Tuning an antibody Fv against a DUF952 protein

A phenylalanine lies on a strand of the target, just past a loop carrying histidine, leucine and glutamate. This patch belongs to a DUF952 domain-containing protein from Chitinophagaceae, and the binder is an antibody Fv, numbered sequentially along each chain. All structures and binding outcomes here come from computation, not from experiment.

Target sequence: MIYHVLKKADWENALQQGVYKPASLSTEGFIHASKATQVAGVLQRYFKNEKDLLLLHINEHALLEPFTYEFSESVNDEFPHIFGPMNLDAVINVEPI

Starting Fv: VH: QVQLVQSGAEVKKPGSSVKVSCKASGGILDYPLFSWVRQAPGQGLEWMGWILLSEGRTNYAQKFQGRVIITADESSNTAYMELNSLKSEDTAVYYCAKQSILENEKTGSYSNAGFGIWGQGTMVTVSS VL: DIVLTQTPLSLPVSLGDQASISCRSSQSLLYKKRNPFLHWYLQKPGQSPKLLIYKVSDRLSGVPDRFSGSGSGTDFTLKISRVEAEDLGVYFCSQLLQRNRTTFGAGTKLELK

Modelled complex:
Amino acid sequence: MIYHVLKKADWENALQQGVYKPASLSTEGFIHASKATQVAGVLQRYFKNEKDLLLLHINEHALLEPFTYEFSESVNDEFPHIFGPMNLDAVINVEPI
Amino acid sequence: QVQLVQSGAEVKKPGSSVKVSCKASGGILDYPLFSWVRQAPGQGLEWMGWILLSEGRTNYAQKFQGRVIITADESSNTAYMELNSLKSEDTAVYYCAKQSILENEKTGSYSNAGFGIWGQGTMVTVSS
Amino acid sequence: DIVLTQTPLSLPVSLGDQASISCRSSQSLLYKKRNPFLHWYLQKPGQSPKLLIYKVSDRLSGVPDRFSGSGSGTDFTLKISRVEAEDLGVYFCSQLLQRNRTTFGAGTKLELK
């Protein structure tokens, strides 16, 4: 199980389009994801004082694109990255946060 | 550990069809993405397509679109590959292979990896 | 489709030699500074292929450390520091692409002189 924090509006757009293609795909080549233990740190570093956030629960074994963990020197930890558009049927739960 | 056991060798006439089975057994199937790969005598490996057993979803190599049908029976952990309109150049060993999710022992990270588990291969001979 | 070009197609060696096998991709699937999903297999006569190295440089458990993989962008190399008889056979590179599609190189036969 891996996780992804996004704005509610971005998720609503993904549902309308039938696939999730965040800007990081074009700018960085992958979708940022997290282990369960990393979510709190992600919220603190990148989403502090943000509202209308959702947490996606992603079954990495149902992804149609390849994934791997990559080291982040700025955080000194490894994070899961998804290398392509995410199929929505890999998302098994959507949690308001 | 998981083992892939394929059906036996077949001899076929041109214009006919073949259906090869691949059964997974002997372990927990943690990533149910299975590919079919063939190898003509003395030649290289050729990816034909995959199936995701849990959803029955498939993806085929362009060369085989319209001729190959990959199916599965999730209850028996068995994948099937059917190749239609056989020609002599379809004479090959047909492998099933499971794509692995592997941990890097140095870093502890996980990733999609190559084919870590292969069936024994099924020889299909197409001759008049 | 992405084409993987292996060189050489045949590599004659003596036991104890260092061997080097090249795999070149027609385009990069992944962005710079990341390990691409490029893998190496060994197929011995009469056997199924066996995975040796995944993600360019990660050895599968049980693969001797005389095998090393390297490369980036479009250019990748498998090296064997001291060839042993059990290393003889055909080496294939492969690349995992979008939608988990796969391509294989044509193979490099490592054989005795």

Each variant is compared with the parent sequence, the best design up to that point.

Heavy-chain Asn112Thr alters a CDR-H3 residue that rests on target Pro66 and Phe67 and hydrogen-bonds to the Phe67 backbone through both main chain and side chain. Predicted binding is weaker, with no reliable pose. Threonine's shorter, branched side chain may not reach that backbone.

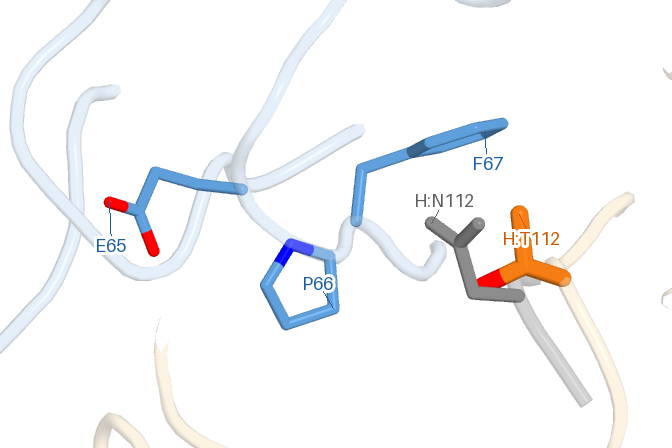
Heavy-chain Asn112Thr overlaid on the parent pose near Pro66 and Phe67, with the old side chain gray, the new one orange and the target blue. Throughout, dashed lines are the polar contacts of just the one model drawn; the description keeps to bonds found in a majority of the models.

Next comes heavy-chain Thr107Tyr + light-chain Arg34Lys + light-chain Leu96Arg. Thr107 hydrogen-bonds to target Glu78, Arg34 touches Phe30 and forms a salt bridge with Glu70, and Leu96 grazes Pro66. The combination is expected to hurt. Its pose is uncertain, and no single mutation can be blamed.

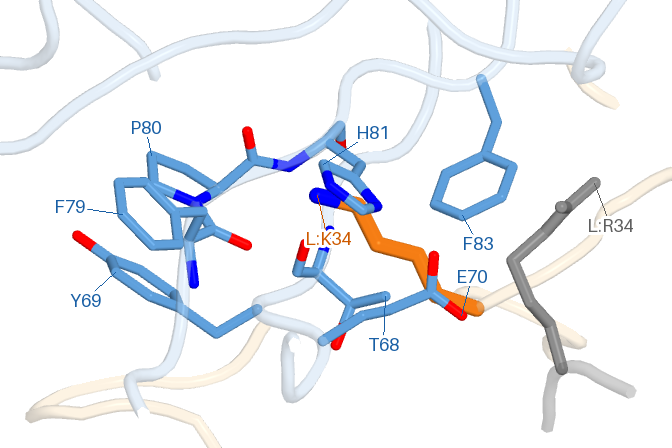
Light-chain Arg34Lys overlaid on the parent pose near target Glu70 and Phe83.

Light-chain Arg34Gln changes that same Glu70 partner alone. Predicted affinity decreases, and no dependable pose emerges. Since the lysine variant also fell behind, this parent may need arginine's reach as well as its charge.

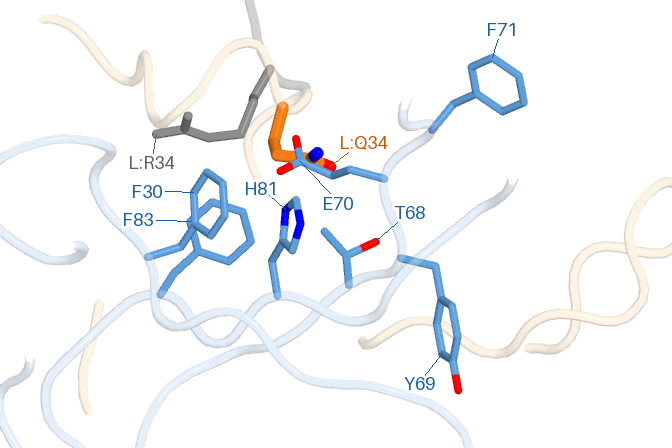
Light-chain Arg34Gln overlaid on the parent pose near target Phe30 and Glu70.

Heavy-chain Leu52Phe enlarges a CDR-H2 residue that only brushes target Leu64. It is predicted to destabilize the complex. The model cannot place this variant reliably, leaving the cause open.

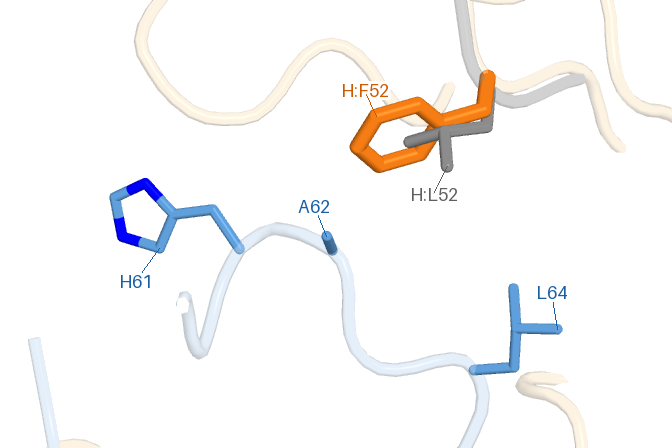
Heavy-chain Leu52Phe overlaid on the parent pose near target Ala62 and Leu64.

Heavy-chain Asn112Arg revisits the asparagine bonded to the target's Phe67 backbone. It comes out behind in the prediction, without a settled pose. Taken with threonine, this suggests a spot that needs a particular size and shape.

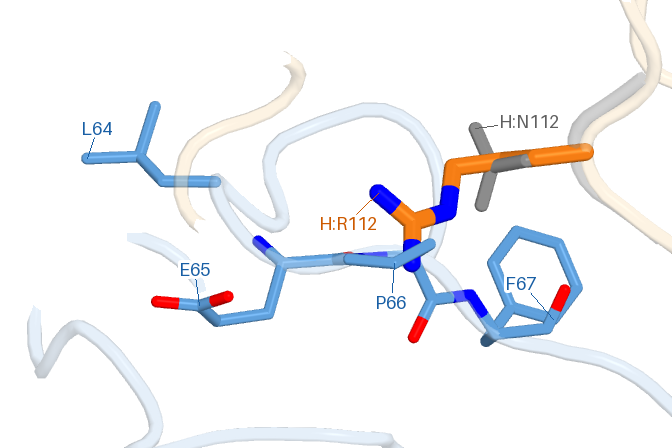
Heavy-chain Asn112Arg overlaid on the parent pose near target Pro66 and Phe67.

Heavy-chain Trp50Leu shrinks a residue in marginal contact with target Leu64. Predicted binding is stronger, and this becomes the parent sequence. Leu50 makes no lasting target contact, but heavy-chain Ser111 gains a hydrogen bond to Thr68, and light-chain Tyr31 now meets Gly84 and Pro85. Removing bulk may let the loops settle differently.

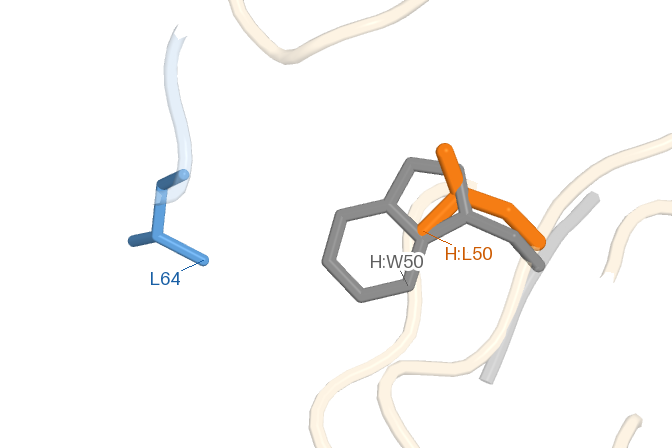
Heavy-chain Trp50Leu beside target Leu64.

In heavy-chain Glu55Asn + light-chain Tyr31Pro + light-chain Gln98Arg, the old Glu55 sits near the like-charged target Asp89, Tyr31 lies against Phe83, Gly84 and Pro85, and Gln98 skims Glu65. Predicted affinity increases, and all three mutations carry forward. Asn55 hydrogen-bonds to Asp89, and Pro31 touches Thr68, Glu70 and Phe83. Arg98 lies on Phe83 and Gly84 and bonds to the Gly29 and Phe83 backbones. Relieved repulsion and new hydrogen bonds plausibly outweigh the contacts light-chain Lys33 loses, though the contributions cannot be separated.

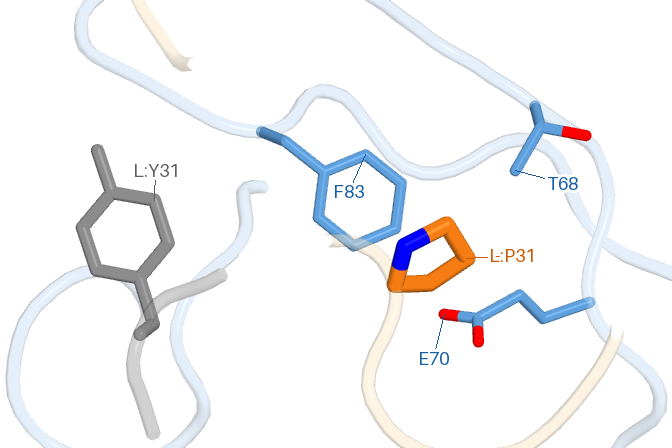
Light-chain Tyr31Pro near target Thr68, Glu70 and Phe83, with the old binder overlaid on the new pose.

Heavy-chain Ser54Leu replaces a CDR-H2 serine with no consistent target contact. The mutation is predicted to stabilize the complex greatly and joins the parent sequence. Leu54 settles against target His61 and Ala62, while heavy-chain Tyr31 gains contact with Phe67. The larger, nonpolar side chain probably buries loop surface that serine left uncovered.

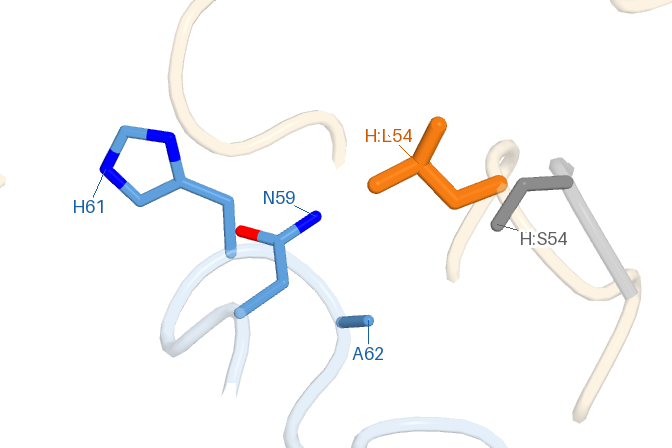
Heavy-chain Ser54Leu beside target His61 and Ala62.

The next variant is heavy-chain Leu52Phe + heavy-chain Tyr110Arg + light-chain Leu97Gly. Leu52 now touches target Ala62, Tyr110 lies against Glu60 and Tyr69 and pairs with the Tyr69 backbone, and Leu97 grazes Pro66. The set is expected to help and becomes the parent sequence. Phe52 covers Ala62 and Leu64, while Arg110 forms a salt bridge with Glu60, rests on Phe67 and hydrogen-bonds to Tyr69. Gly97 stays peripheral, and heavy-chain Arg57 loses its salt bridge to Asp89. Leu52Phe fell behind on its own earlier, so either its surroundings now suit it or its companions compensate.

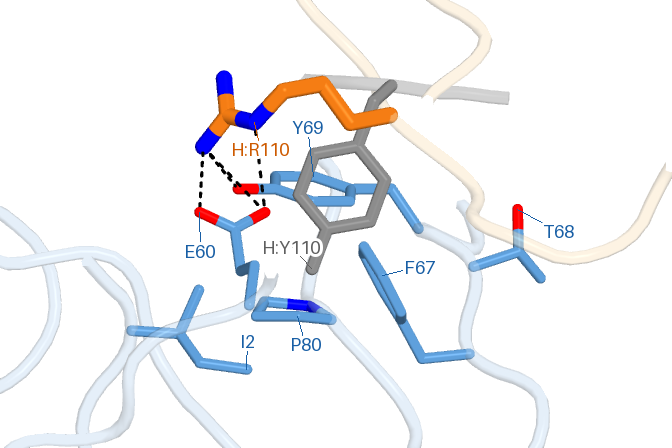
Heavy-chain Tyr110Arg among target Glu60, Phe67 and Tyr69.

Heavy-chain Phe52Met + heavy-chain Arg110Leu + light-chain Lys55Ala changes the residue over target Ala62 and Leu64, the partner of Glu60, and a lysine hydrogen-bonded to Thr68. Predicted binding is far weaker. Met52 keeps its neighbors, but Leu110 retains only Phe67 and Ala55 loses hold of the target. The missing polar links are a likely cause.

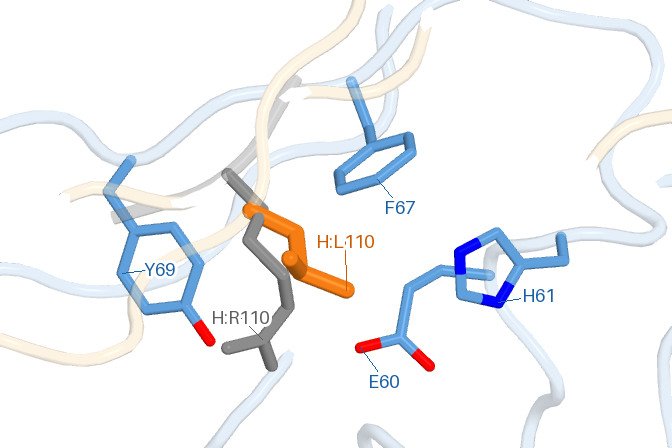
Heavy-chain Arg110Leu near target Glu60, Phe67 and Tyr69.

Heavy-chain Asn112Asp puts a charge on the residue bonded to the target's Phe67 backbone. Predicted affinity is about unchanged, and the parent sequence stays. Asp112 packs less on Phe67 but preserves the hydrogen bonds. Unlike threonine and arginine, tried in an earlier parent, aspartate shares asparagine's shape, which may be what counts.

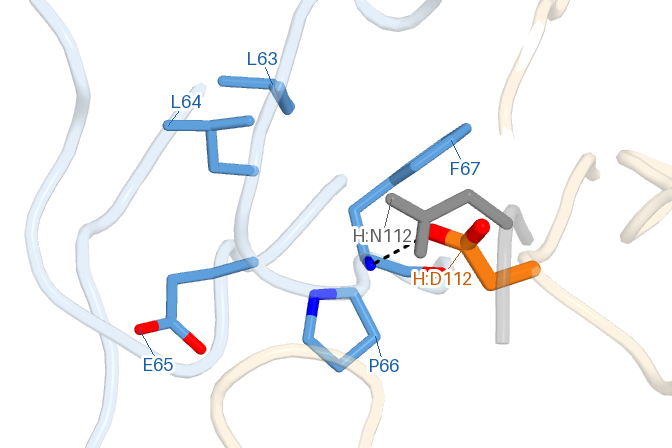
Heavy-chain Asn112Asp beside target Pro66 and Phe67.

Heavy-chain Arg57Leu swaps out an arginine leaning on target Leu64. The variant comes out level in the prediction and is not adopted. Leucine makes the same contact, suggesting that nonpolar packing is enough here.

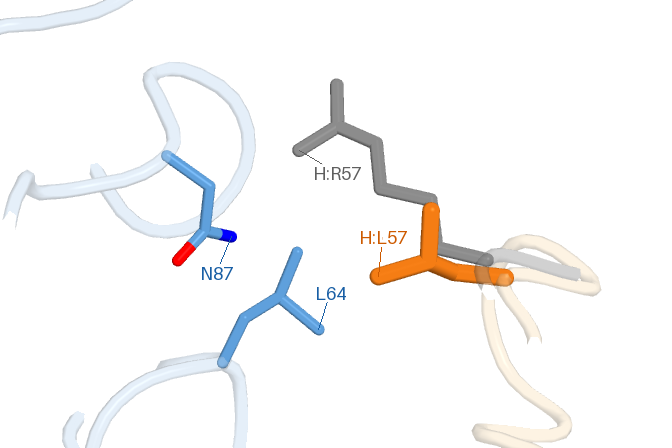
Heavy-chain Arg57Leu near target Leu64 and Asn87.

Heavy-chain Ile101Tyr + heavy-chain Arg110Ser + light-chain Arg98Ser alters an isoleucine against target His61 and Phe67, the arginine paired with Glu60, and the arginine bonded to the Phe83 backbone. Predicted affinity decreases sharply. Tyr101 keeps the same partners, but both serines hardly meet the target, and are probably too short to replace the arginines.

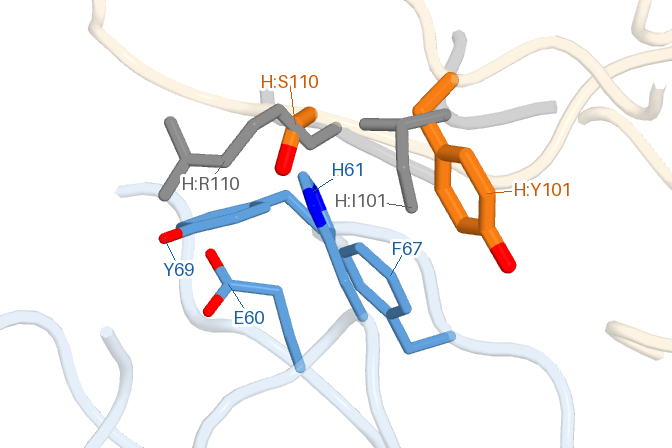
Heavy-chain Arg110Ser and Ile101Tyr near target Glu60, His61 and Phe67.

In heavy-chain Tyr31Ser + heavy-chain Ile101Leu + light-chain Leu96Ile, the original Tyr31 touches target His61, Ile101 touches His61 and Phe67, and Leu96 brushes Pro66. These mutations are expected to hurt badly. Leu101 and Ile96 keep similar contacts, but Ser31 loses His61, and heavy-chain Arg110 leaves Glu60 and Phe67. Disturbed packing around His61 may spread to that arginine.

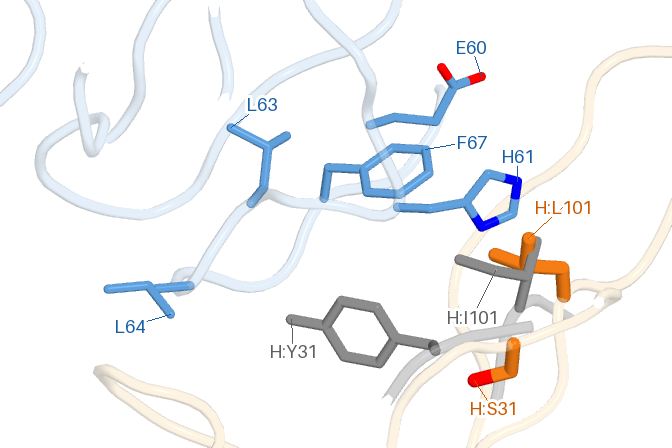
Heavy-chain Ile101Leu and Tyr31Ser near target His61 and Phe67.

Heavy-chain Ser111Met lengthens a small CDR-H3 residue lying against target Thr68. It comes out far behind in the prediction. Met111 still touches Thr68, but neighboring Arg110 loses its Glu60 salt bridge and its Phe67 contact. The added bulk probably shifts the loop, so a mutation can keep its own contact while spoiling another's.

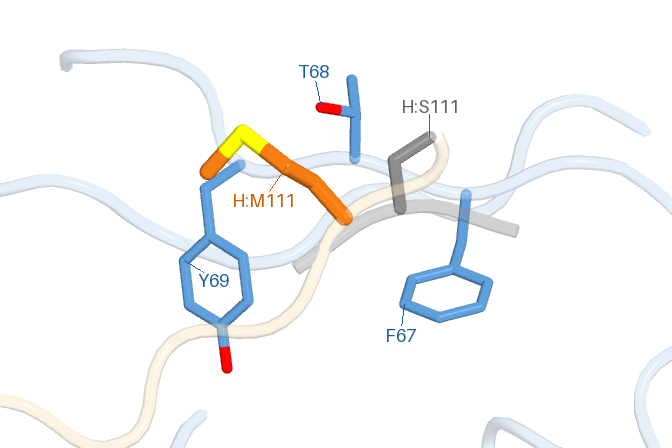
Heavy-chain Ser111Met beside target Phe67, Thr68 and Tyr69.

Heavy-chain Tyr31Gly + heavy-chain Arg110Trp + light-chain Arg99Asp replaces the tyrosine on target His61, the partner of Glu60, and an arginine whose backbone bonds to Glu65. The variant is predicted to destabilize the complex severely. Gly31 loses contact, and Trp110 covers His61 and Phe67 but offers no salt bridge. Asp99 keeps the backbone bond while placing negative charge beside Glu65. Each change could contribute.

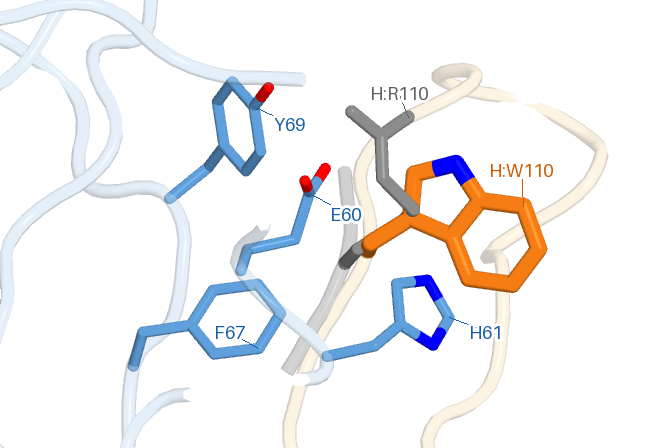
Heavy-chain Arg110Trp near target Glu60, His61 and Phe67.

Heavy-chain Phe52Asn + light-chain Pro36Ile + light-chain Leu96Asn changes the ring over target Ala62 and Leu64, a proline without lasting contact, and the leucine skimming Pro66. Predicted binding is much weaker. Ile36 gains Thr68, Glu70 and Phe83, and Asn96 remains marginal, but Asn52 only grazes its loop. Lost nonpolar cover may contribute, as may heavy-chain Arg110 leaving Phe67 and light-chain Arg98 releasing the Phe83 backbone.

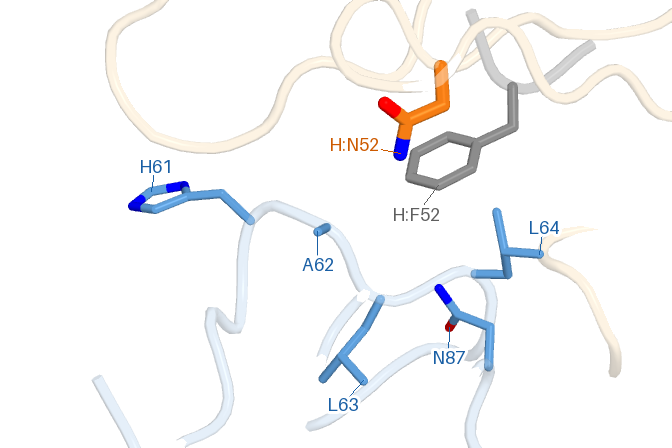
Heavy-chain Phe52Asn near target Ala62 and Leu64.

Heavy-chain Ser109Val + light-chain Pro36Lys + light-chain Lys55Gln alters a serine that touches target Tyr69 and hydrogen-bonds to Glu78, the same noncontacting proline, and the lysine on Thr68. Predicted affinity decreases steeply. Val109 keeps Tyr69 but has no hydroxyl for Glu78, Lys36 hardly reaches the target, and Gln55 still bonds to Thr68. The same Arg110 and Arg98 contacts disappear, perhaps because replacing Pro36, common to both variants, reshapes CDR-L1.

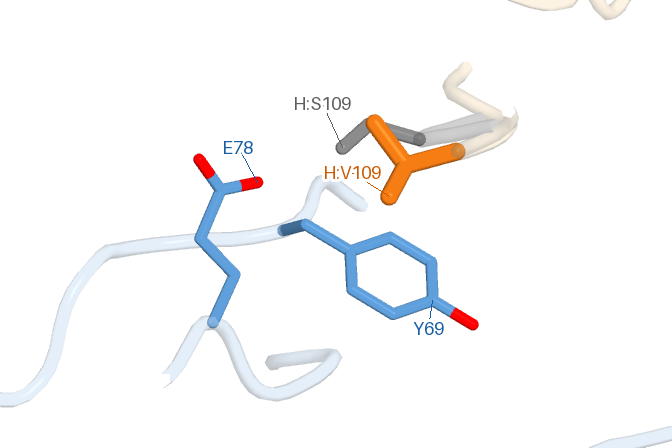
Heavy-chain Ser109Val beside target Tyr69 and Glu78.

The best design overall carries heavy-chain Trp50Leu + Leu52Phe + Ser54Leu + Glu55Asn + Tyr110Arg and light-chain Tyr31Pro + Leu97Gly + Gln98Arg. Its predicted binding is far stronger than that of the starting Fv, and its interface is modelled with confidence.

Final Fv: VH: QVQLVQSGAEVKKPGSSVKVSCKASGGILDYPLFSWVRQAPGQGLEWMGLIFLLNGRTNYAQKFQGRVIITADESSNTAYMELNSLKSEDTAVYYCAKQSILENEKTGSRSNAGFGIWGQGTMVTVSS VL: DIVLTQTPLSLPVSLGDQASISCRSSQSLLPKKRNPFLHWYLQKPGQSPKLLIYKVSDRLSGVPDRFSGSGSGTDFTLKISRVEAEDLGVYFCSQLGRRNRTTFGAGTKLELK

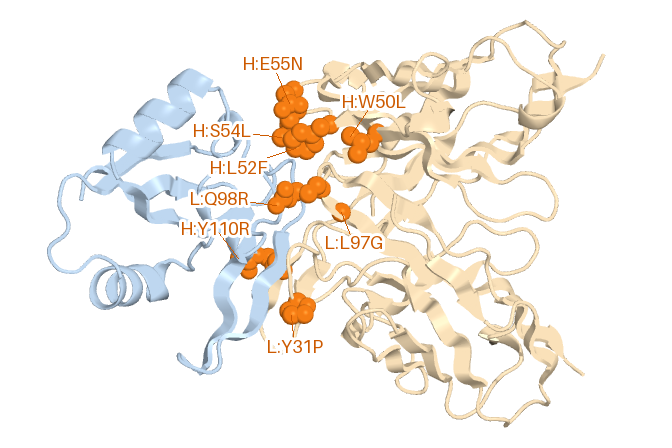
The final complex, with the target pale blue, the binder pale orange and side chains that differ from the start as orange spheres.

Against this target, the predictions favor nonpolar cover over the His61 to Leu64 loop, supplied by heavy-chain Tyr31, Phe52, Ile101 and especially Leu54, with either arginine or leucine at position 57. Along the target's Phe67 strand, they favor asparagine or aspartate at heavy-chain 112 and a small residue at 111. The best design also holds target Thr68 with light-chain Phe37 and Lys55.

For the polar contacts, the evidence comes from combined mutations. It points to heavy-chain Arg110 facing target Glu60, a hydroxyl at heavy-chain 109 for Glu78, neutral heavy-chain Asn55 beside Asp89, and light-chain Arg98 reaching the Phe83 backbone. The predictions argue against bulk at heavy-chain 50 and 111, and more tentatively against acidic residues facing Glu65 or Asp89, stripping the cover from His61, or replacing light-chain Pro36.